# Side-chain replacements in a minibinder against a Microviridae nonstructural protein

The surface this minibinder covers belongs to a nonstructural protein from unclassified Microviridae. It consists of a helix with several charged and polar side chains, a piece of strand, a short second helix and the adjoining loops, with hydrophobic residues set among the polar ones.

Target sequence: MKLDMYAVQDAAVGAYNRPMFFRSRAEAVRSFSDACRSPEAGFSAHAVDYSFWCVGWFDDSTGVVSAIDPERVCGAKDFVLPEIVPSK

Starting binder, 64 residues: SEEARRAIEELTELIYSLQDDLEGAERRARELARLMPSFSPEEREHFERLYSLLRSLARQERAR

Predicted starting complex, target first:
């Protein structure tokens, strides 16, 4: 089975976080969006700086890690609600 | 607009629950897409990014 590897990129720092593994991309996106909405993570204050990337996969039947050129999945701005949209 | 905000929020929720009902989420997303002509250009662009993401995720789920 392949477990896709994903990392959040902070463009302001130019670095990726420690990879996370998910069985489906939808589950991975859900996890990323939850982090983006958490006030504790601080992502909402710098949403334009964060993006979510697939960086490879891990085959849990062989133990083989395969890397790819990072593929952009989505950005934090895709899940940050329009807080700056005039509500009044 | 409030209508656009609600549509974007619902589309986001469909993305979260996609694996529960793939076809239902795609159907509902298409229904919401009918509202796009009434959105501002910024709201429409935001909706389109999520709609494209939902379609991409659905394709990935089917391939699993």

All structures and binding outcomes here come from prediction, and none is measured.

The binder uses its first and third helices. On the first, E9 lies against target L81, T12 against target F79, and Y16 along target R30, S33 and R37. On the third, H46, R49 and L50 gather around target D78, while L53 and L57 cover a patch that includes target A26, V29, C74 and F79. Binder Q60, E61 and the terminal R64 meet target R23 to R25.

Each variant is made from, and compared with, the best design so far. That design is called the reference, and at first it is the starting binder.

Variant 1. With Y16K and R49N together, the design is expected to be a weaker binder. In the reference, binder Y16 packs against and hydrogen-bonds to target R30, S33 and R37, and binder R49 forms a salt bridge with target D78. The variant has no reliable placement on the target, so its contacts are unknown. Lysine may be repelled by the target arginines, and asparagine cannot form a salt bridge, but the two effects cannot be separated.

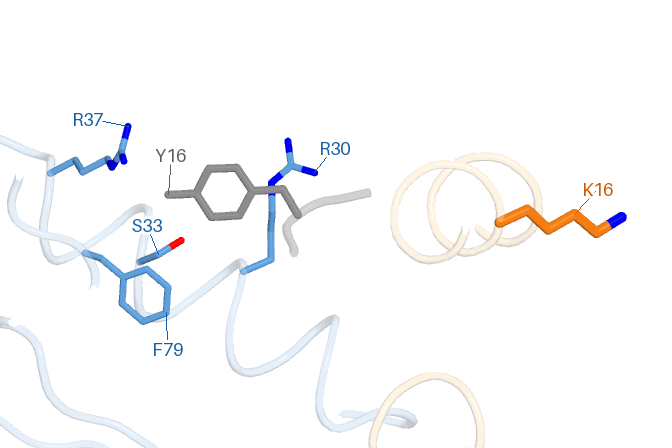
Y16K overlaid on the reference pose, with the old side chain in gray, the new one in orange and target R30, S33, R37 and F79 in blue. Each close-up shows one of several predicted models, with close polar atoms joined by dashes; the discussion ignores those that don't recur across predictions.

Variant 2. The pair E61Q and R64K is predicted to be tolerated, and the reference stays. Binder E61 hydrogen-bonds to target S24, whereas Q61 finds no lasting partner. Binder R64 hydrogen-bonds to the backbone of target R23 and rests on S24, whereas K64 only grazes them. Binder L57 also loses its contact with target A26. These interactions appear to contribute little, a reminder that exposed hydrogen bonds must compete with water.

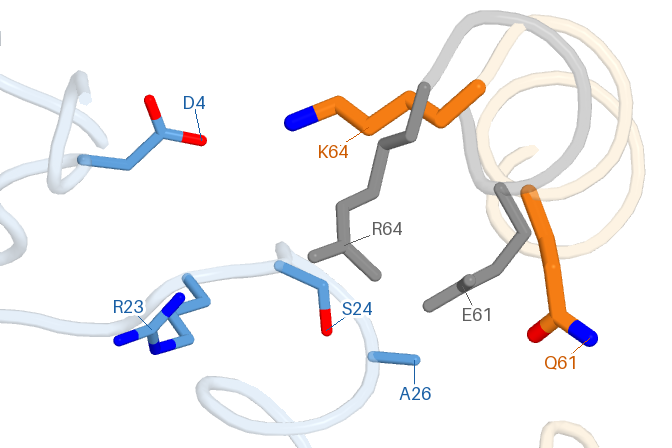
R64K and E61Q beside target D4, R23, S24 and A26.

Variant 3. L50Y is expected to hurt. Binder L50, on the third helix, packs against target D78 and F79, and with tyrosine there the model settles on no clear arrangement. A plausible reading is that the space suits a compact hydrophobic side chain and cannot accommodate a longer, rigid ring.

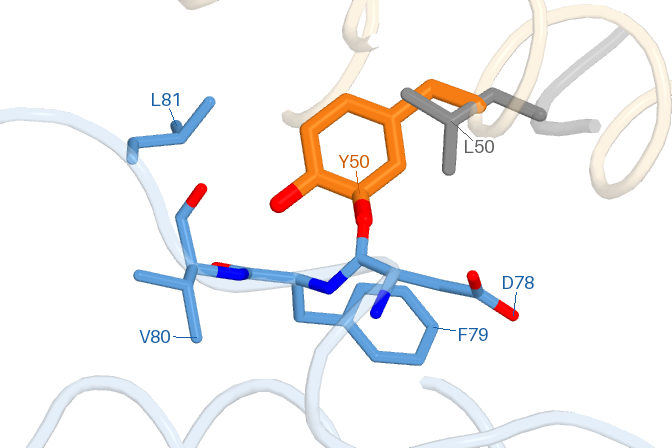
L50Y with target D78, F79, V80 and L81.

Variant 4. L53K is predicted to be damaging. Binder L53 sits against target V29, C74 and F79, a distinctly nonpolar part of the site. The lysine variant cannot be positioned with confidence. The likely cost is that of stripping water from a charged group and placing it among hydrophobic neighbors.

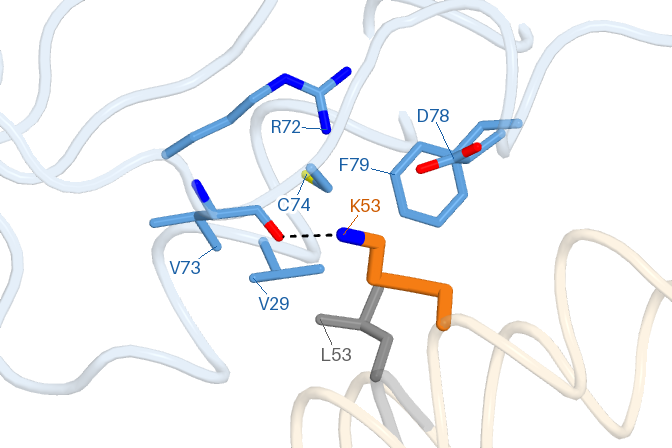
L53K among target V29, R72, V73, C74, D78 and F79.

Variant 5. With E61F, the modelled interaction gets weaker. Phenylalanine cannot make the hydrogen bond from binder E61 to target S24, and the variant's binding geometry is uncertain. Since variant 2 gives up the same bond without penalty, the trouble more probably lies in the bulk or hydrophobicity of the ring. What a replacement adds can matter more than what it removes.

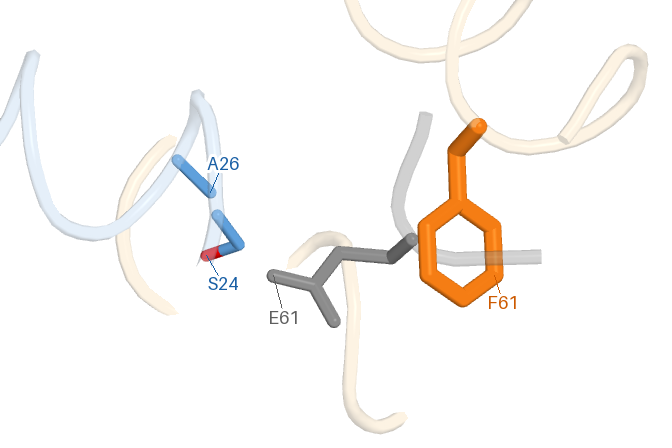
E61F next to target S24 and A26.

Variant 6. Combining E9M with E61H leaves the modelled interaction about the same, and neither replacement is carried forward. Binder M9 packs against target L81 just as E9 does, so the more hydrophobic side chain finds no new partner. Binder H61 makes no steady contact, and binder R64 stops resting on target S24. The hydrogen bond from position 61 again looks dispensable.

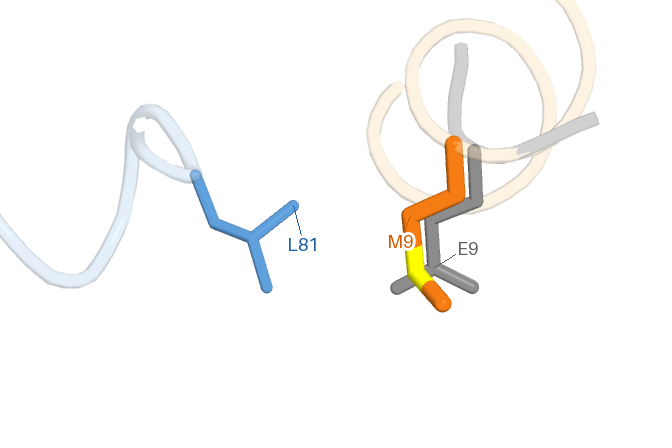
E9M beside target L81.

Variant 7. The design carrying L57Y and Q60M underperforms in silico. In the reference, binder L57 fits against target R25, A26 and V29, and binder Q60 lies along R25. No dependable complex emerges for the variant. Tyrosine may crowd the target helix, and methionine removes a polar group beside an arginine, so either could be responsible.

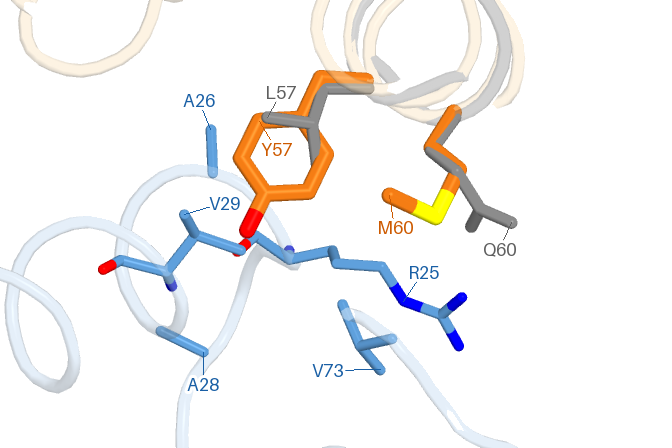
L57Y and Q60M overlaid on the reference pose, with target R25, A26, A28, V29 and V73.

Variant 8. R49W is expected to give a weaker binder. Binder R49 has mixed surroundings, pairing with target D78 while lying near the like charge of target K77. Tryptophan would remove both attraction and repulsion, though its placement is unresolved. The result suggests that the salt bridge outweighs the repulsion, or that the large ring fits poorly here.

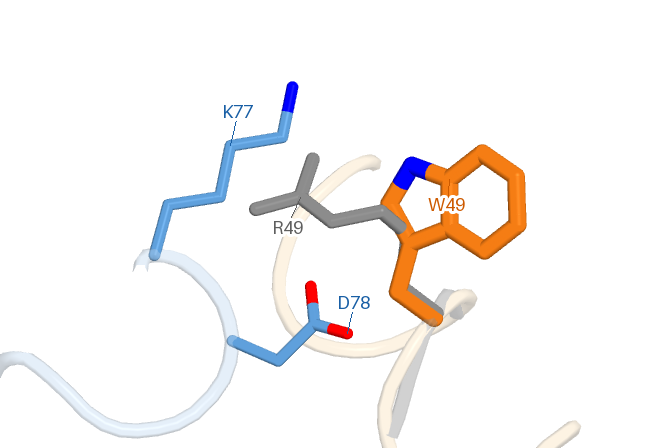
R49W overlaid on the reference pose, near target K77 and D78.

Variant 9. Together, Q60I and R64L are expected to hurt. Binder Q60 and R64 lie against the polar stretch from target R23 to R25, and with both made hydrophobic the binder has no well-defined position. Variant 2 suggests that the hydrogen bond from R64 is expendable. That casts some suspicion on isoleucine at position 60, but does not clear leucine at 64.

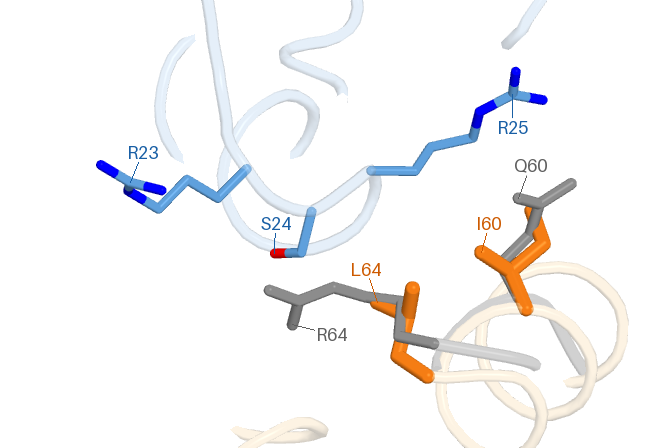
R64L and Q60I overlaid on the reference pose, with target R23, S24 and R25.

Variant 10. Y16T with E61I is predicted to be damaging. The original binder residues hydrogen-bond to the target, Y16 at R30, S33 and R37 and E61 at S24, and the new contacts cannot be read reliably. Threonine may be too short to reach the target helix. Isoleucine at 61 may share the problem of phenylalanine there, and both new residues branch near the backbone, which helices tend to disfavor.

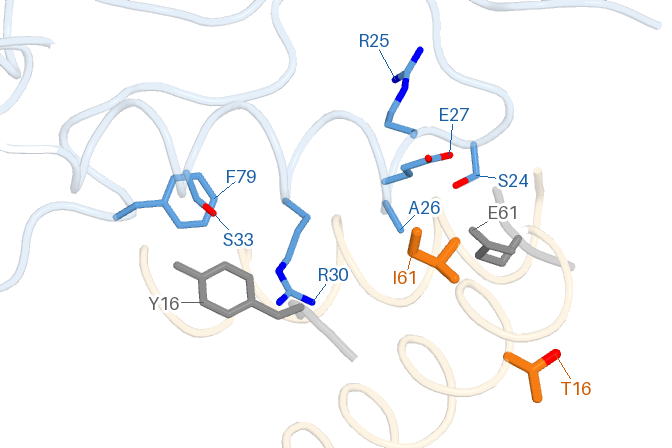
Y16T and E61I overlaid on the reference pose, with target residues including S24, A26, R30 and S33.

Variant 11. When E9K and L57F are combined, the modelled interaction weakens. Binder E9 normally touches target L81, and binder L57 covers target R25, A26 and V29, but this variant yields no trustworthy arrangement. As in variant 7, an aromatic ring at 57 accompanies a loss, which hints at limited room. The charge reversal at position 9 could also contribute.

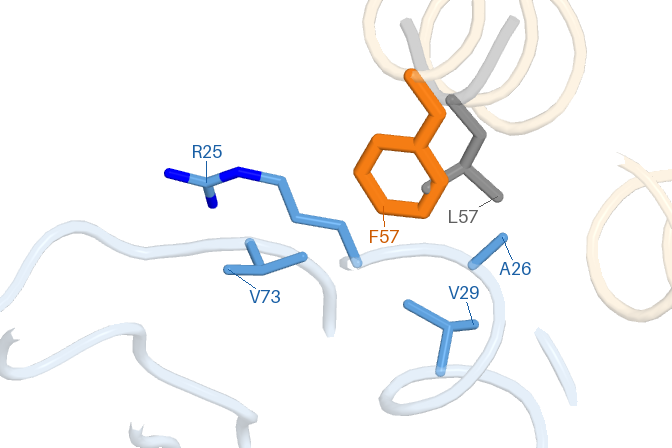
L57F with target R25, A26, V29 and V73.

Variant 12. R64Y is predicted to be tolerated, with no gain to displace the reference. Binder Y64 only brushes target D4, R23 and S24, in place of arginine's hydrogen bond to the R23 backbone and its packing against S24. The last residue of a chain is often mobile, which may explain why such different side chains serve about equally well.

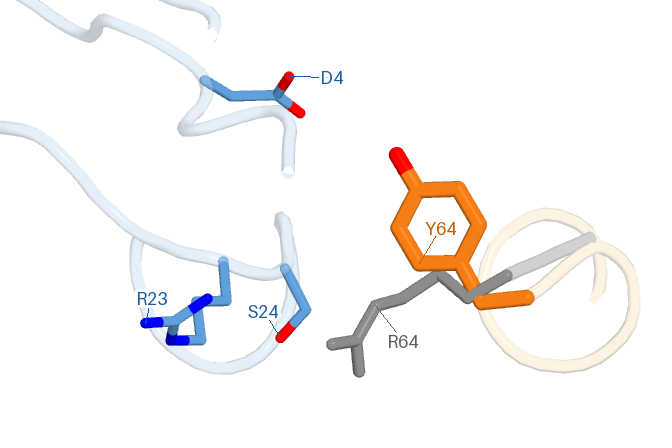
R64Y near target D4, R23 and S24.

Variant 13. The combination of L53S and R64L underperforms in silico. Binder L53 covers target V29, C74 and F79, while R64 meets target R23 and S24, and how the variant sits is unclear. Small, polar serine would probably leave the hydrophobic patch poorly covered. It is the likelier cause, given that position 64 accepts lysine and tyrosine, although this pair does not isolate it.

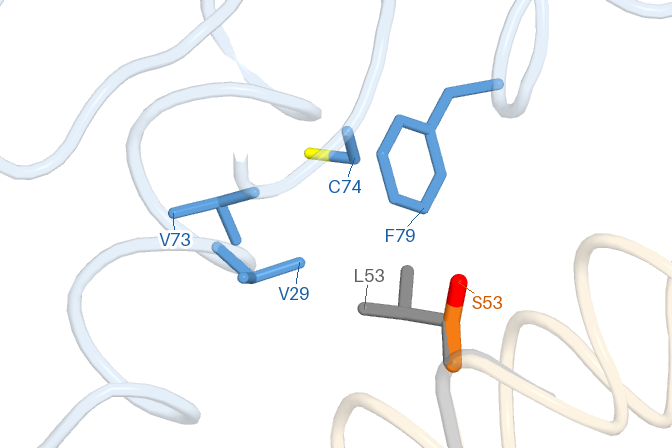
L53S overlaid on the reference pose, with target V29, V73, C74 and F79.

Variant 14. With R49Y and L53F, the design is expected to be a weaker binder. Tyrosine cannot keep the salt bridge from binder R49 to target D78. Phenylalanine stays hydrophobic but changes the shape offered to target V29, C74 and F79. The predicted complex is uncertain, and because an aromatic residue at 49 hurts by itself in variant 8, little can be concluded about F53.

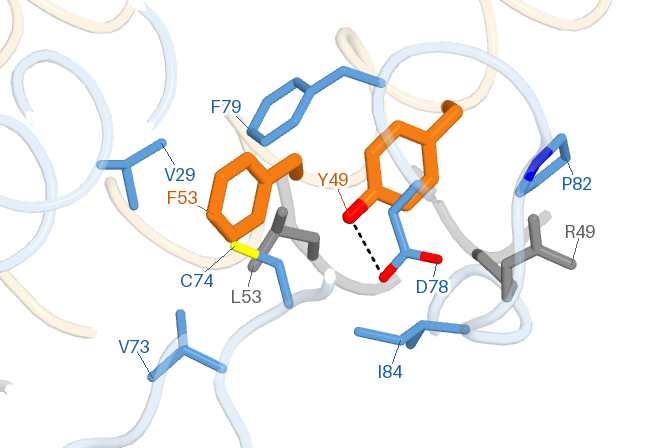
L53F and R49Y with target residues including V29, C74, D78 and F79.

Variant 15. With Y16Q, the design is expected to be a far stronger binder, and it becomes the reference. Binder Y16 spreads across target R30, S33 and R37. Q16 keeps the packing and hydrogen bond at S33 and adds a hydrogen bond to target D34, while binder T12 gains contact with target R37. Glutamine's flexible amide both donates and accepts hydrogen bonds, which may suit this polar helix better than a bulky ring. The losses in variants 1 and 10, each involving a second replacement, thus did not mean that position 16 needs tyrosine.

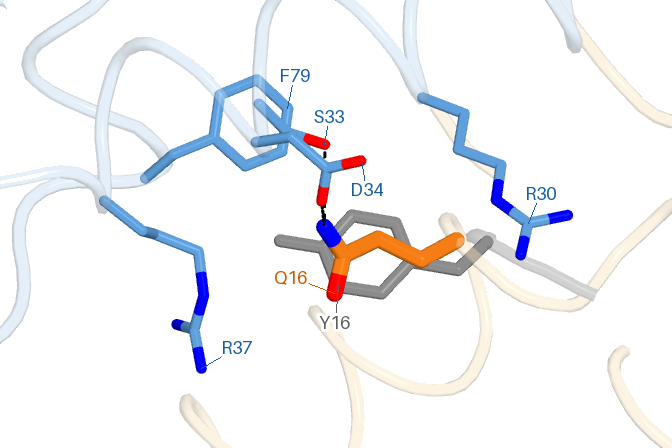
Y16Q with target R30, S33, D34, R37 and F79.

Variant 16. Adding R49Y and Q60W is predicted to be severely damaging. In the new reference, binder R49 pairs with target D78 and packs against K77, and binder Q60 both touches and hydrogen-bonds to target R25. The variant finds no convincing position on the target. Lost polar interactions and added bulk are both plausible causes, in line with the earlier losses involving these positions, but neither replacement can be singled out.

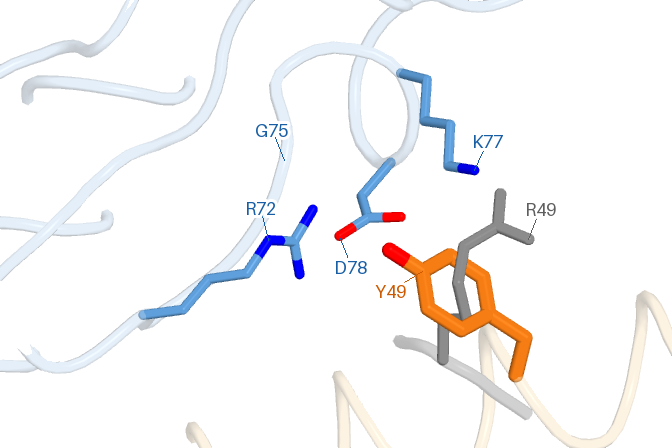
R49Y overlaid on the reference pose, with target R72, G75, K77 and D78.

Variant 17. The design with S1G and T12I outperforms the reference in silico and takes its place. Binder position 1 has no steady target contact as either serine or glycine. Binder I12 packs against target R37 and F79, as T12 does, and binder I8 gains contact with target P82. Isoleucine plausibly offers more nonpolar surface to the phenylalanine ring and the arginine's hydrocarbon stem. Its location makes it the likelier contributor, although the two replacements are not tested apart.

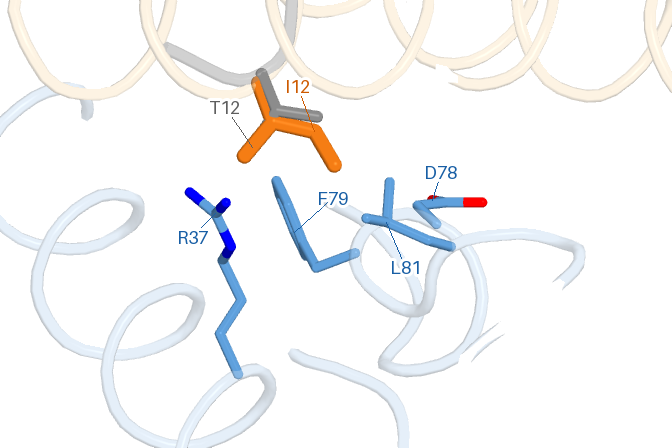
T12I with target R37, D78, F79 and L81.

The best design overall is variant 17, which carries S1G, T12I and Y16Q and is expected to be a far stronger binder than the start. Its interface is predicted with confidence.

Final sequence: GEEARRAIEELIELIQSLQDDLEGAERRARELARLMPSFSPEEREHFERLYSLLRSLARQERAR

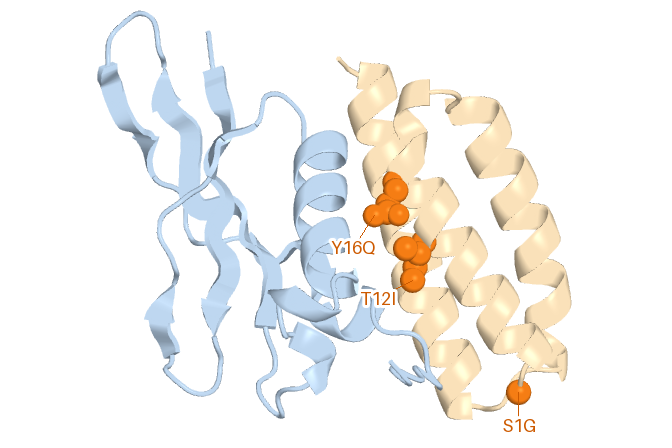
The final complex, with the target in pale blue, the binder in pale orange and the side chains that differ from the start as orange spheres.

On the binder's first helix, the predictions favor matching polar and nonpolar surfaces separately. The clearest preference is glutamine at 16, which in the final model hydrogen-bonds to target S33, D34 and R37 and makes a backbone hydrogen bond with target R30. Isoleucine at 12, against target R37 and F79, is probably favored too. Binder R5, I8 and E9 extend the contact over target L81 and P82, and binder Q19 reaches target S24 and A26.

On the third helix, the predictions favor keeping leucines at 50, 53 and 57, which together cover target F79, C74, V29 and A26. They also favor arginine at 49, which joins binder H46 in engaging target D78. Glutamine at 60, beside target R25, is worth retaining, though the evidence for positions 57 and 60 comes only from paired replacements.

The edge allows more freedom, with methionine at binder position 9, glutamine or histidine at 61, and lysine or tyrosine at 64 all appearing in variants predicted to be tolerated. The predictions argue most directly against a positive charge at 53 and against large aromatic side chains at 49, 50 and 61.